Biochemist: The target is the acyl carrier protein AcpXL from Pseudomonas: MSASVTEICIESEVIKLLSGYFSTIQRKISRHSRLVEDLNLDSVDVVEIIMIVDEAFNVELPSHEVEAWRSVVDIIHSVEAARGA

The starting nanobody, numbered sequentially like the target, is: QVQLVEYGGGSVQAGGYLRLSCVASGSTSDIIAMGWYRQAPGKERELVASIIGNWIKYYADSVKGRFTISRDNAKNTVYLQMNSLKPEDTAVYYCAALVLRRRIREYWGQGTQVTVSS

Predicted complex (target, then binder):
């Protein structure tokens, strides 16, 4: 029941936000991009991403999910869950 | 309400080492990141190192290769191992914690002095 048009829109919005944050990087960002290994993010970058996502979607991100983020799909799932709550 | 207490500051000669630790207490369940800032006299406070969870880290360029940040498994204590210390590392070092509830909030320790003599 969770797969929907809304879920697809959230994925594209998250990827747009991250692509804007990384506008100086020539690398494509996809749902499978790993935050550290593929995008070379550090902890400062991740904190900024949390703030950008929180503001764009006006959602409350659980701290235990944020600490476990490894790839873009994890961010997408956290936003989907927060909107569905 | 998070309280942070730093340990391990002091005076050493250049080339020496120190290990700082910071213990968080209170409402610690929503701490997403811990880290270390420093402020030398007449300078702005700067981020030295930070860690999210147990593995995503940041280091300032001036300390890369010399300083190591780590966090215990309970995630209430953060450490800064400082090797090959230089006089330029002299500063008050502050522990900080970022708490994510609705918004990110920052909590700070009182600071500990590190002095490196040439």
């Amino acid at each position: 029941m969770s797969a929907s048009v809304t879920e697809i829109c959230i994925e594209s919005e998250v990827i747009k936000l991250l692509s804007g944050y990384f506008s100086t990087i020539q690398r494509k960002i996809s749902r499978h991009s790993r935050l550290v290994e593929d995008l070379n993010l550090d902890s400062v970058d991740v904190v900024e991403i949390i703030m950008i996502v929180d503001e764009a979607f006006n959602v409350e991100l659980p701290s235990h999910e944020v600490e476990a983020w490894r790839s873009v799909v994890d961010i997408i799932h956290s936003v989907e869950a927060a909107r569905g709550a | 309400q998070v309280q942070l207490v730093e340990y391990g500051g002091g005076s050493v000669q250049a080339g020496g080492y120190l290990r700082l630790s910071c213990v968080a207490s209170g409402s610690t369940s929503d701490i997403i990141a811990m880290g270390w800032y420093r402020q030398a006299p007449g300078k702005e406070r700067e981020l030295v190192a930070s860690i999210i969870g147990n593995w995503i880290k940041y280091y300032a360029d001036s300390v890369k290769g010399r300083f190591t940040i780590s966090r215990d498994n309970a995630k209430n204590t953060v450490y800064l191992q400082m090797n090959s210390l230089k006089p330029e590392d002299t500063a008050v070092y502050y522990c900080a914690a970022l708490v994510l509830r609705r918004r990110i909030r920052e909590y700070w320790g009182q600071g500990t002095q590190v002095t490196v003599s040439s």

Structural biologist: All the structures, and every judgment of whether binding rises, falls or holds, are computed rather than measured.

Biochemist: What happens with D30G in the nanobody's CDR1, plus W55I and Y58N in CDR2?

Structural biologist: That variant is predicted to be deleterious. Position 30 loses its hydrogen bond to target S63, and position 55 keeps target R70 but releases V36. Y58 lies against target D42 and V44, with a backbone hydrogen bond to S43; asparagine retains only D42. Any of these losses could contribute.

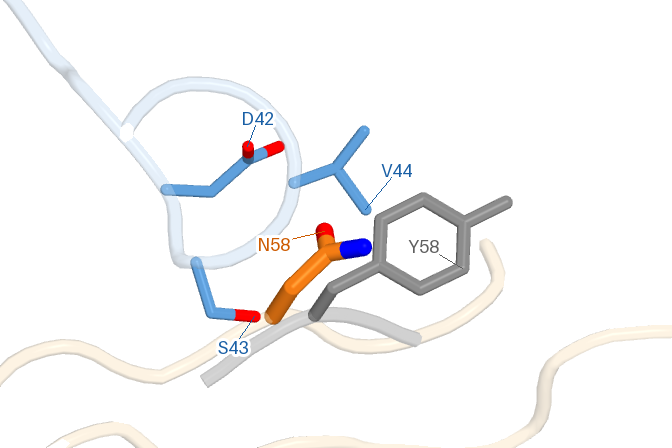
Y58N beside target D42, S43 and V44, with the old side chain gray, the new one orange and target residues blue. The close-ups each come from a single predicted structure, whose polar contacts are dashed; the text goes by what most predictions agree on, which may be fewer bonds.

Biochemist: What about G53K, in CDR2?

Structural biologist: It is predicted to be strongly deleterious. G53 just brushes target E67, and with lysine there is no reliable binding arrangement. A positive charge near glutamate sounds attractive, but the loop may need glycine's small size or backbone freedom.

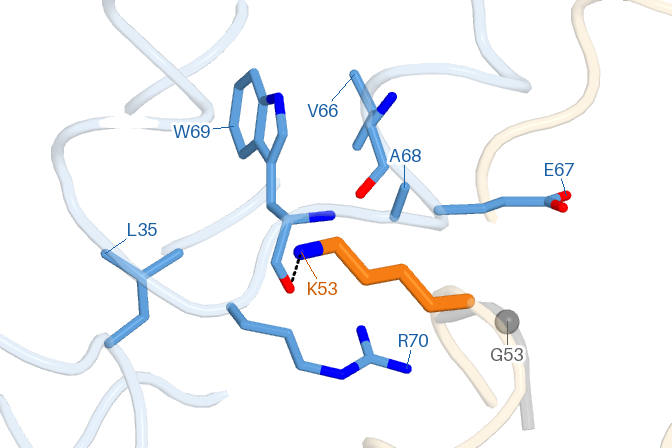
G53K with target L35, V66, E67, A68, W69 and R70.

Biochemist: And G53W with Y58R, plus R101N in CDR3?

Structural biologist: Again the prediction is strongly deleterious, and the complex becomes uncertain. R101 only grazes target E60, so crowding at 53 or losing the Y58 ring seems likelier to matter, though the three can't be separated.

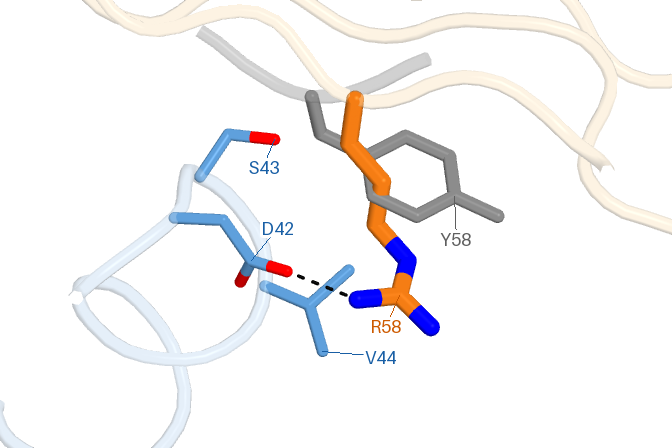
Y58R with target D42, S43 and V44.

Biochemist: How do W55G, K57I and Y58N fare?

Structural biologist: Together they are predicted to be very deleterious, leaving no dependable placement. They alter a CDR2 stretch where W55 covers target V36 and R70, K57 bonds backbone to backbone with target S43, and Y58 meets D42 and V44. The combination may unsettle the whole loop.

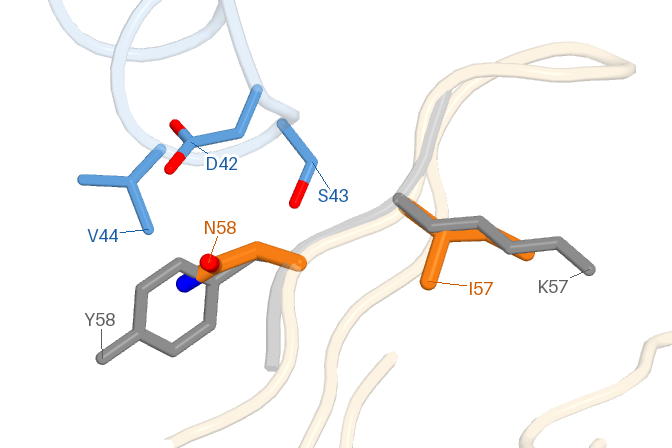
Y58N and K57I with target D42, S43 and V44.

Biochemist: What does W55A do alone?

Structural biologist: It is predicted to be beneficial, and joins the parent sequence. Alanine gives up target V36 and hardly reaches R70, but nanobody I32 gains target V66, while I52 gains V47 and E67. Removing the large ring may let these neighbors settle against the target's helices.

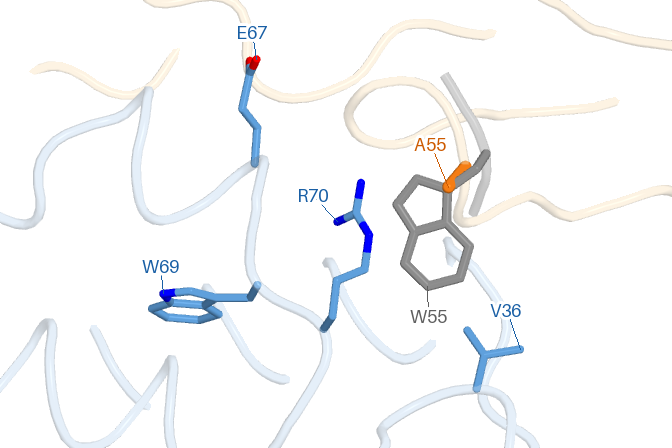
W55A with target V36, E67, W69 and R70.

Biochemist: What if S29N and D30Q in CDR1 accompany K57R?

Structural biologist: The predicted effect is neutral, so the parent sequence stands. Position 29 still skims target S63, position 30 loses its hydrogen bond there, and arginine preserves the backbone bond to target S43. Nanobody I32 and I56 also release target E67 and R70, respectively, with little apparent cost.

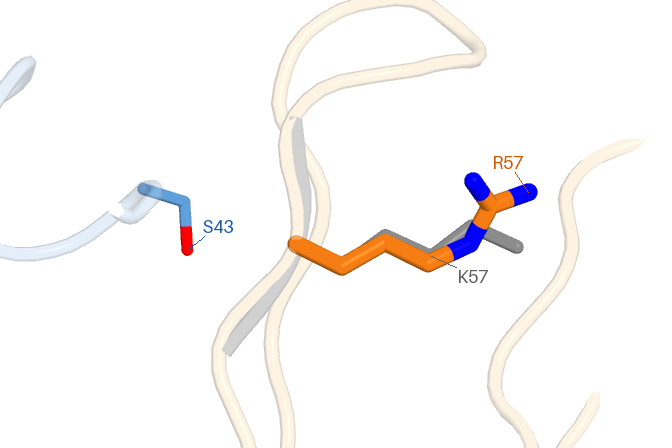
K57R with target S43.

Biochemist: And K57L by itself?

Structural biologist: That mutation is predicted to be strongly deleterious. The backbone bond to target S43 survives, but packing shifts elsewhere. Nanobody I32 and I52 lose target V66 and V47, and D30 loosens against S63, while I56 gains target L41 and L100 gains I50. This mixed exchange doesn't readily explain so large a drop.

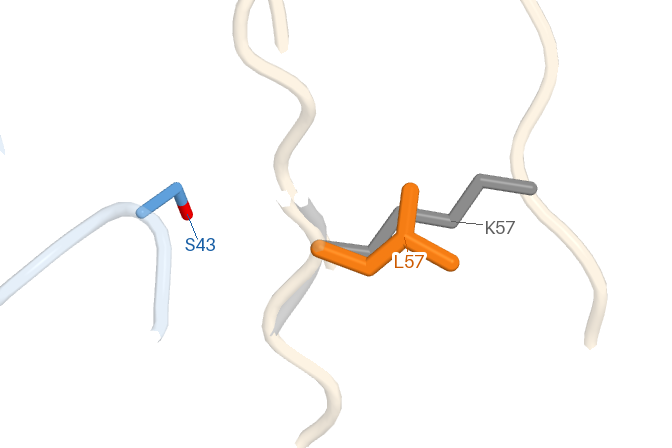
K57L with target S43.

Biochemist: What about L98V, in CDR3?

Structural biologist: The prediction is deleterious. Leucine rests against target V47, whereas valine, one carbon shorter, makes no lasting contact. Nanobody I32, I56 and L100 also lose contacts, suggesting that leucine's reach helps seat the surrounding loops.

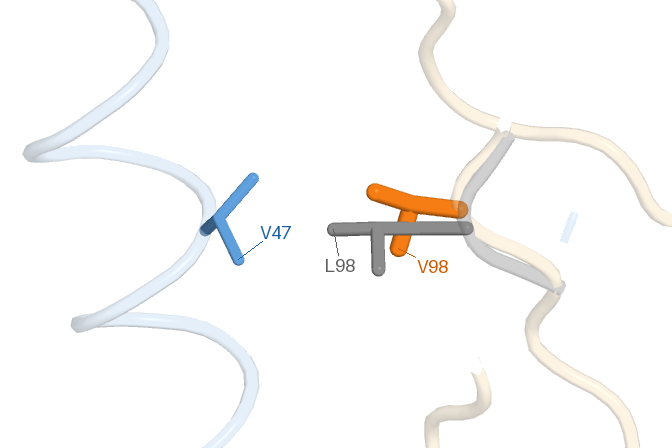
L98V with target V47.

Biochemist: Suppose D30G and A33I in CDR1 are combined with L100I in CDR3?

Structural biologist: This variant is predicted to be strongly deleterious. I33 reaches target S43 and V47, which alanine scarcely could, but position 100 trades target L61, S63 and V66 for V47 and I50. The hydrogen bond from D30 disappears, and nanobody I32 and I52 lose contacts too. The new packing may come at the expense of the overall fit.

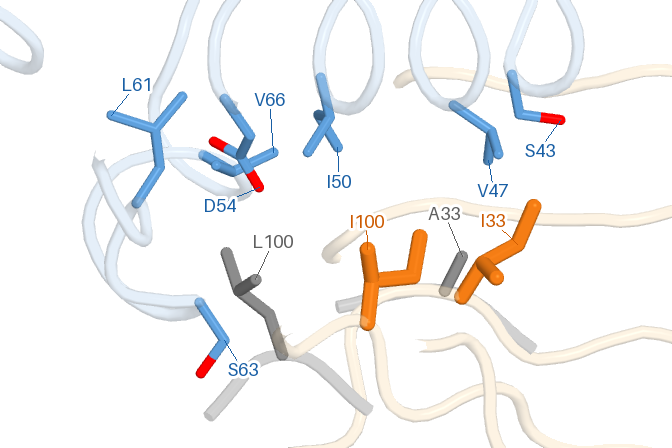
L100I and A33I with target S43, V47, I50, D54, L61, S63 and V66.

Biochemist: How about Y58D, L98Y and R102Y?

Structural biologist: They are predicted to be severely deleterious, with no trustworthy complex. Aspartate at 58 would face the target's acidic D42, and tyrosine at 98 could crowd target V47. R102, in CDR3, only brushes target D54 and E60, but its replacement removes a positive charge near them. No single cause is isolated.

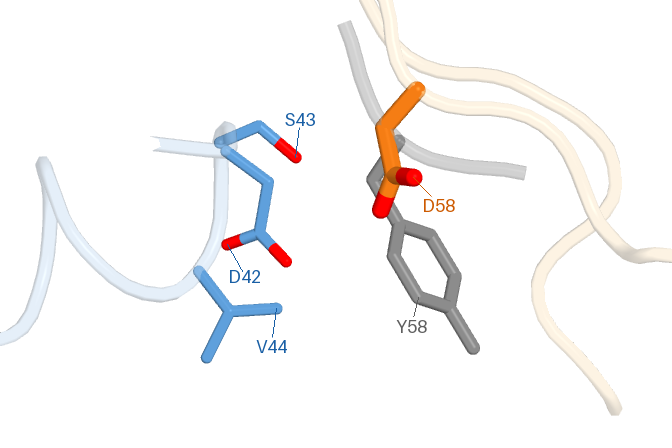
Y58D with target D42, S43 and V44.

Biochemist: What does Y58E do?

Structural biologist: It is predicted to be strongly deleterious by itself, and the nanobody's placement becomes uncertain. The ring covering target D42 and V44 gives way to a negative charge, so lost packing and repulsion from D42 are both plausible reasons.

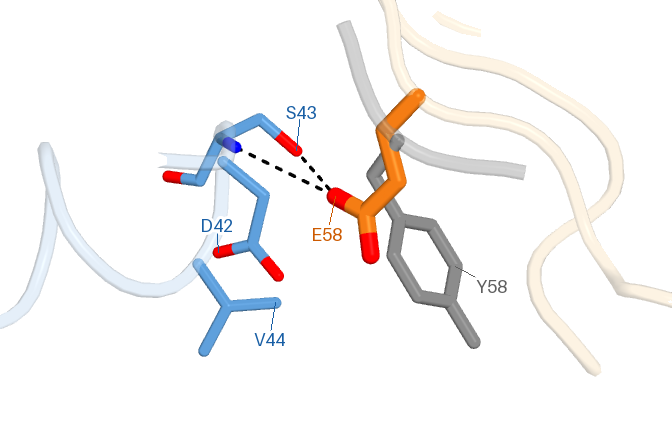
Y58E with target D42, S43 and V44.

Biochemist: And I52Q and K57N in CDR2, with R102K?

Structural biologist: The prediction is very deleterious, without a convincing bound arrangement. I52 nestles among target S43, V46, V47 and E67, where a polar amide probably suits the valines poorly. R102K conserves charge, but position 57 borders target S43 and could share the blame.

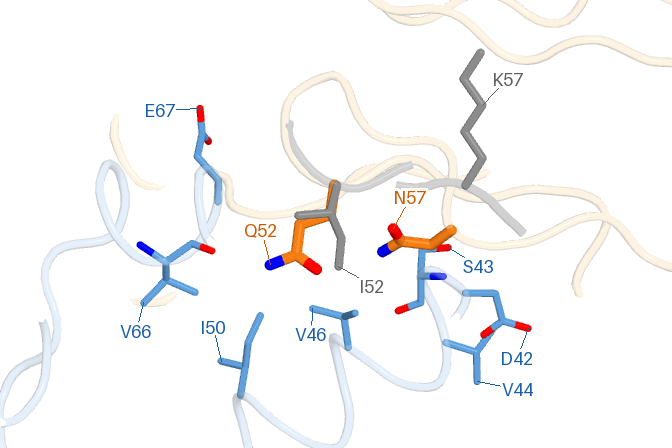
I52Q and K57N, laid onto the parent's pose, with target D42, S43, V44, V46, I50, V66 and E67.

Biochemist: What about S50K, I56L and Y58M, all in CDR2?

Structural biologist: These are also predicted to be strongly deleterious, and no reliable complex emerges. All three original residues meet target S43: S50 through hydrogen bonds, Y58 through a backbone bond, and I56 through packing that extends to V36, D42, V46 and R70. A long lysine may not fit in serine's place, though the other mutations could matter as much.

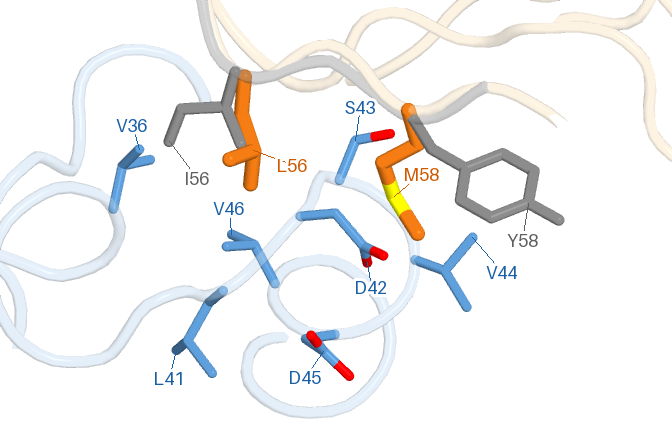
I56L and Y58M, laid onto the parent's pose, with target V36, L41, D42, S43, V44, D45 and V46.

Biochemist: How does D30S fare?

Structural biologist: It is predicted to be neutral and isn't retained. Aspartate's hydrogen bond and packing with target S63 dwindle to a glancing contact, so that interaction appears dispensable.

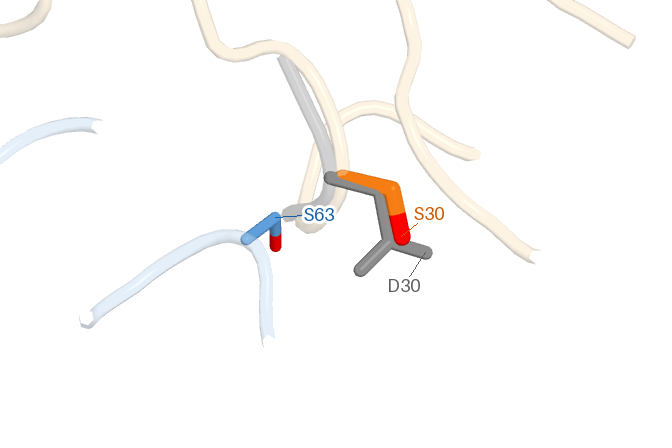
D30S with target S63.

Biochemist: What happens with A55W, I56F and K57L together?

Structural biologist: This combination is predicted to be beneficial and becomes the parent sequence. F56 keeps target V36, S43 and V46, exchanging D42 and R70 for the hydrophobic L35, L41 and W69. W55 covers target V36, E37 and R70, while L57 loses the backbone bond to S43. In CDR3, L100 gains target I50 and M51, and R102 forms a backbone hydrogen bond to E60, although CDR1 sheds some contacts.

Tryptophan at 55 and leucine at 57 each fare worse with I56 present, so the phenylalanine filling a hydrophobic patch is a tempting explanation, but it is never tested alone.

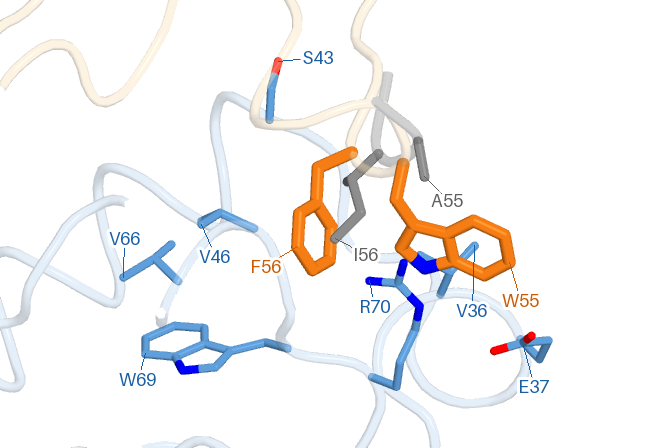
I56F and A55W with target V36, E37, S43, V46, V66, W69 and R70.

Biochemist: And A33L and W55S, with R105Y in CDR3?

Structural biologist: The predicted effect is beneficial, and all three enter the parent sequence. L33 reaches target S43 and V47, where alanine only grazed V47. S55 replaces tryptophan's broad packing with a hydrogen bond to target R70. Position 105 has no persistent target contact either way. Fuller packing and the new bond could both help.

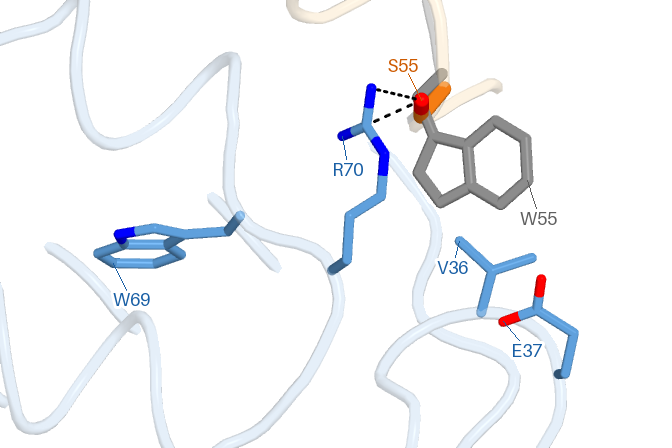
W55S with target V36, E37, W69 and R70.

Biochemist: What about I32R in CDR1, with L98T and R101Y?

Structural biologist: That variant is predicted to be strongly deleterious. R32 makes a salt bridge to target E67 but abandons I50 and V66. Y101 moves onto those two and hydrogen bonds to the target's S63 backbone, while T98 loses a faint contact with V47. Nanobody S29, L33 and I104 lose contacts with target S63, S43 and M51, respectively. The new polar bonds apparently cannot compensate for the disturbed fit.

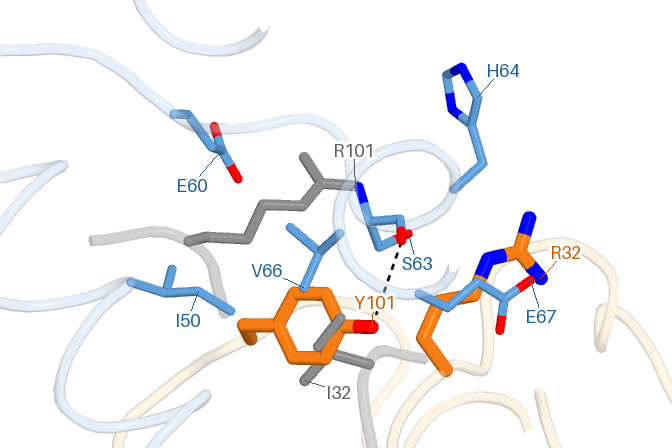
I32R and R101Y with target I50, E60, S63, H64, V66 and E67.

Biochemist: And S55A, L57I and Y58N?

Structural biologist: They are predicted to be deleterious, so the parent sequence stays. Alanine cannot make serine's hydrogen bond to target R70. Position 57 remains marginal, and N58 keeps tyrosine's contacts with target D42, S43 and V44, though with a smaller surface. The lost bond or the missing ring may be responsible.

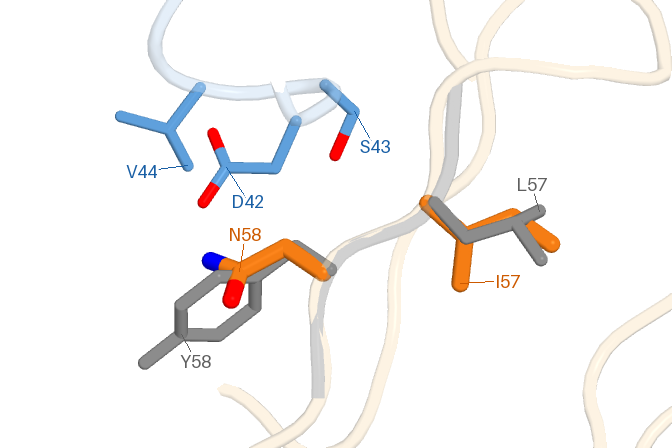
Y58N and L57I with target D42, S43 and V44.

Biochemist: Which design comes out best overall?

Structural biologist: The one carrying A33L, W55S, I56F, K57L and R105Y, which has a confidently modelled interface and is predicted to bind far better than the start: QVQLVEYGGGSVQAGGYLRLSCVASGSTSDIILMGWYRQAPGKERELVASIIGNSFLYYADSVKGRFTISRDNAKNTVYLQMNSLKPEDTAVYYCAALVLRRRIYEYWGQGTQVTVSS

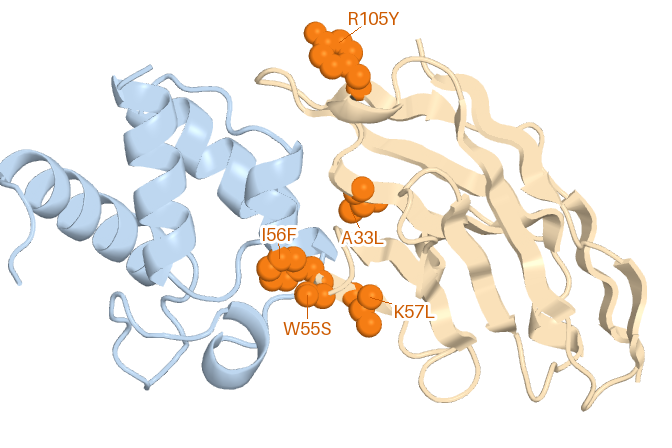
The whole final complex, with the target pale blue, the nanobody pale orange and side chains that differ from the start as orange spheres.

Biochemist: So what does this target want from a binder?

Structural biologist: The predictions favor broad hydrophobic coverage with a few well-placed polar bonds. In the best design, nanobody F56 sits among target L35, V36, L41, V46 and W69. Aliphatic side chains cover the helices: I32 on target I50 and V66, L33 on V47, I52 on V46, and L100 and I104 around M51. Target S43 is a hub, hydrogen bonded by nanobody S50 and Y58, with the tyrosine also covering D42 and V44. A small residue at 55 appears preferable to tryptophan, with serine able to bond to target R70, and framework R71 supplies a salt bridge to target E67.

The predictions disfavor lysine in place of G53, an acid at 58 and shortening L98. Every variant replacing Y58 fares worse, as do those putting polar or charged residues at 32 or 52, though mostly alongside other mutations. Position 30 is tolerant, whereas leucine at 57 is favored only in combination, so it should be judged together with its CDR2 neighbors.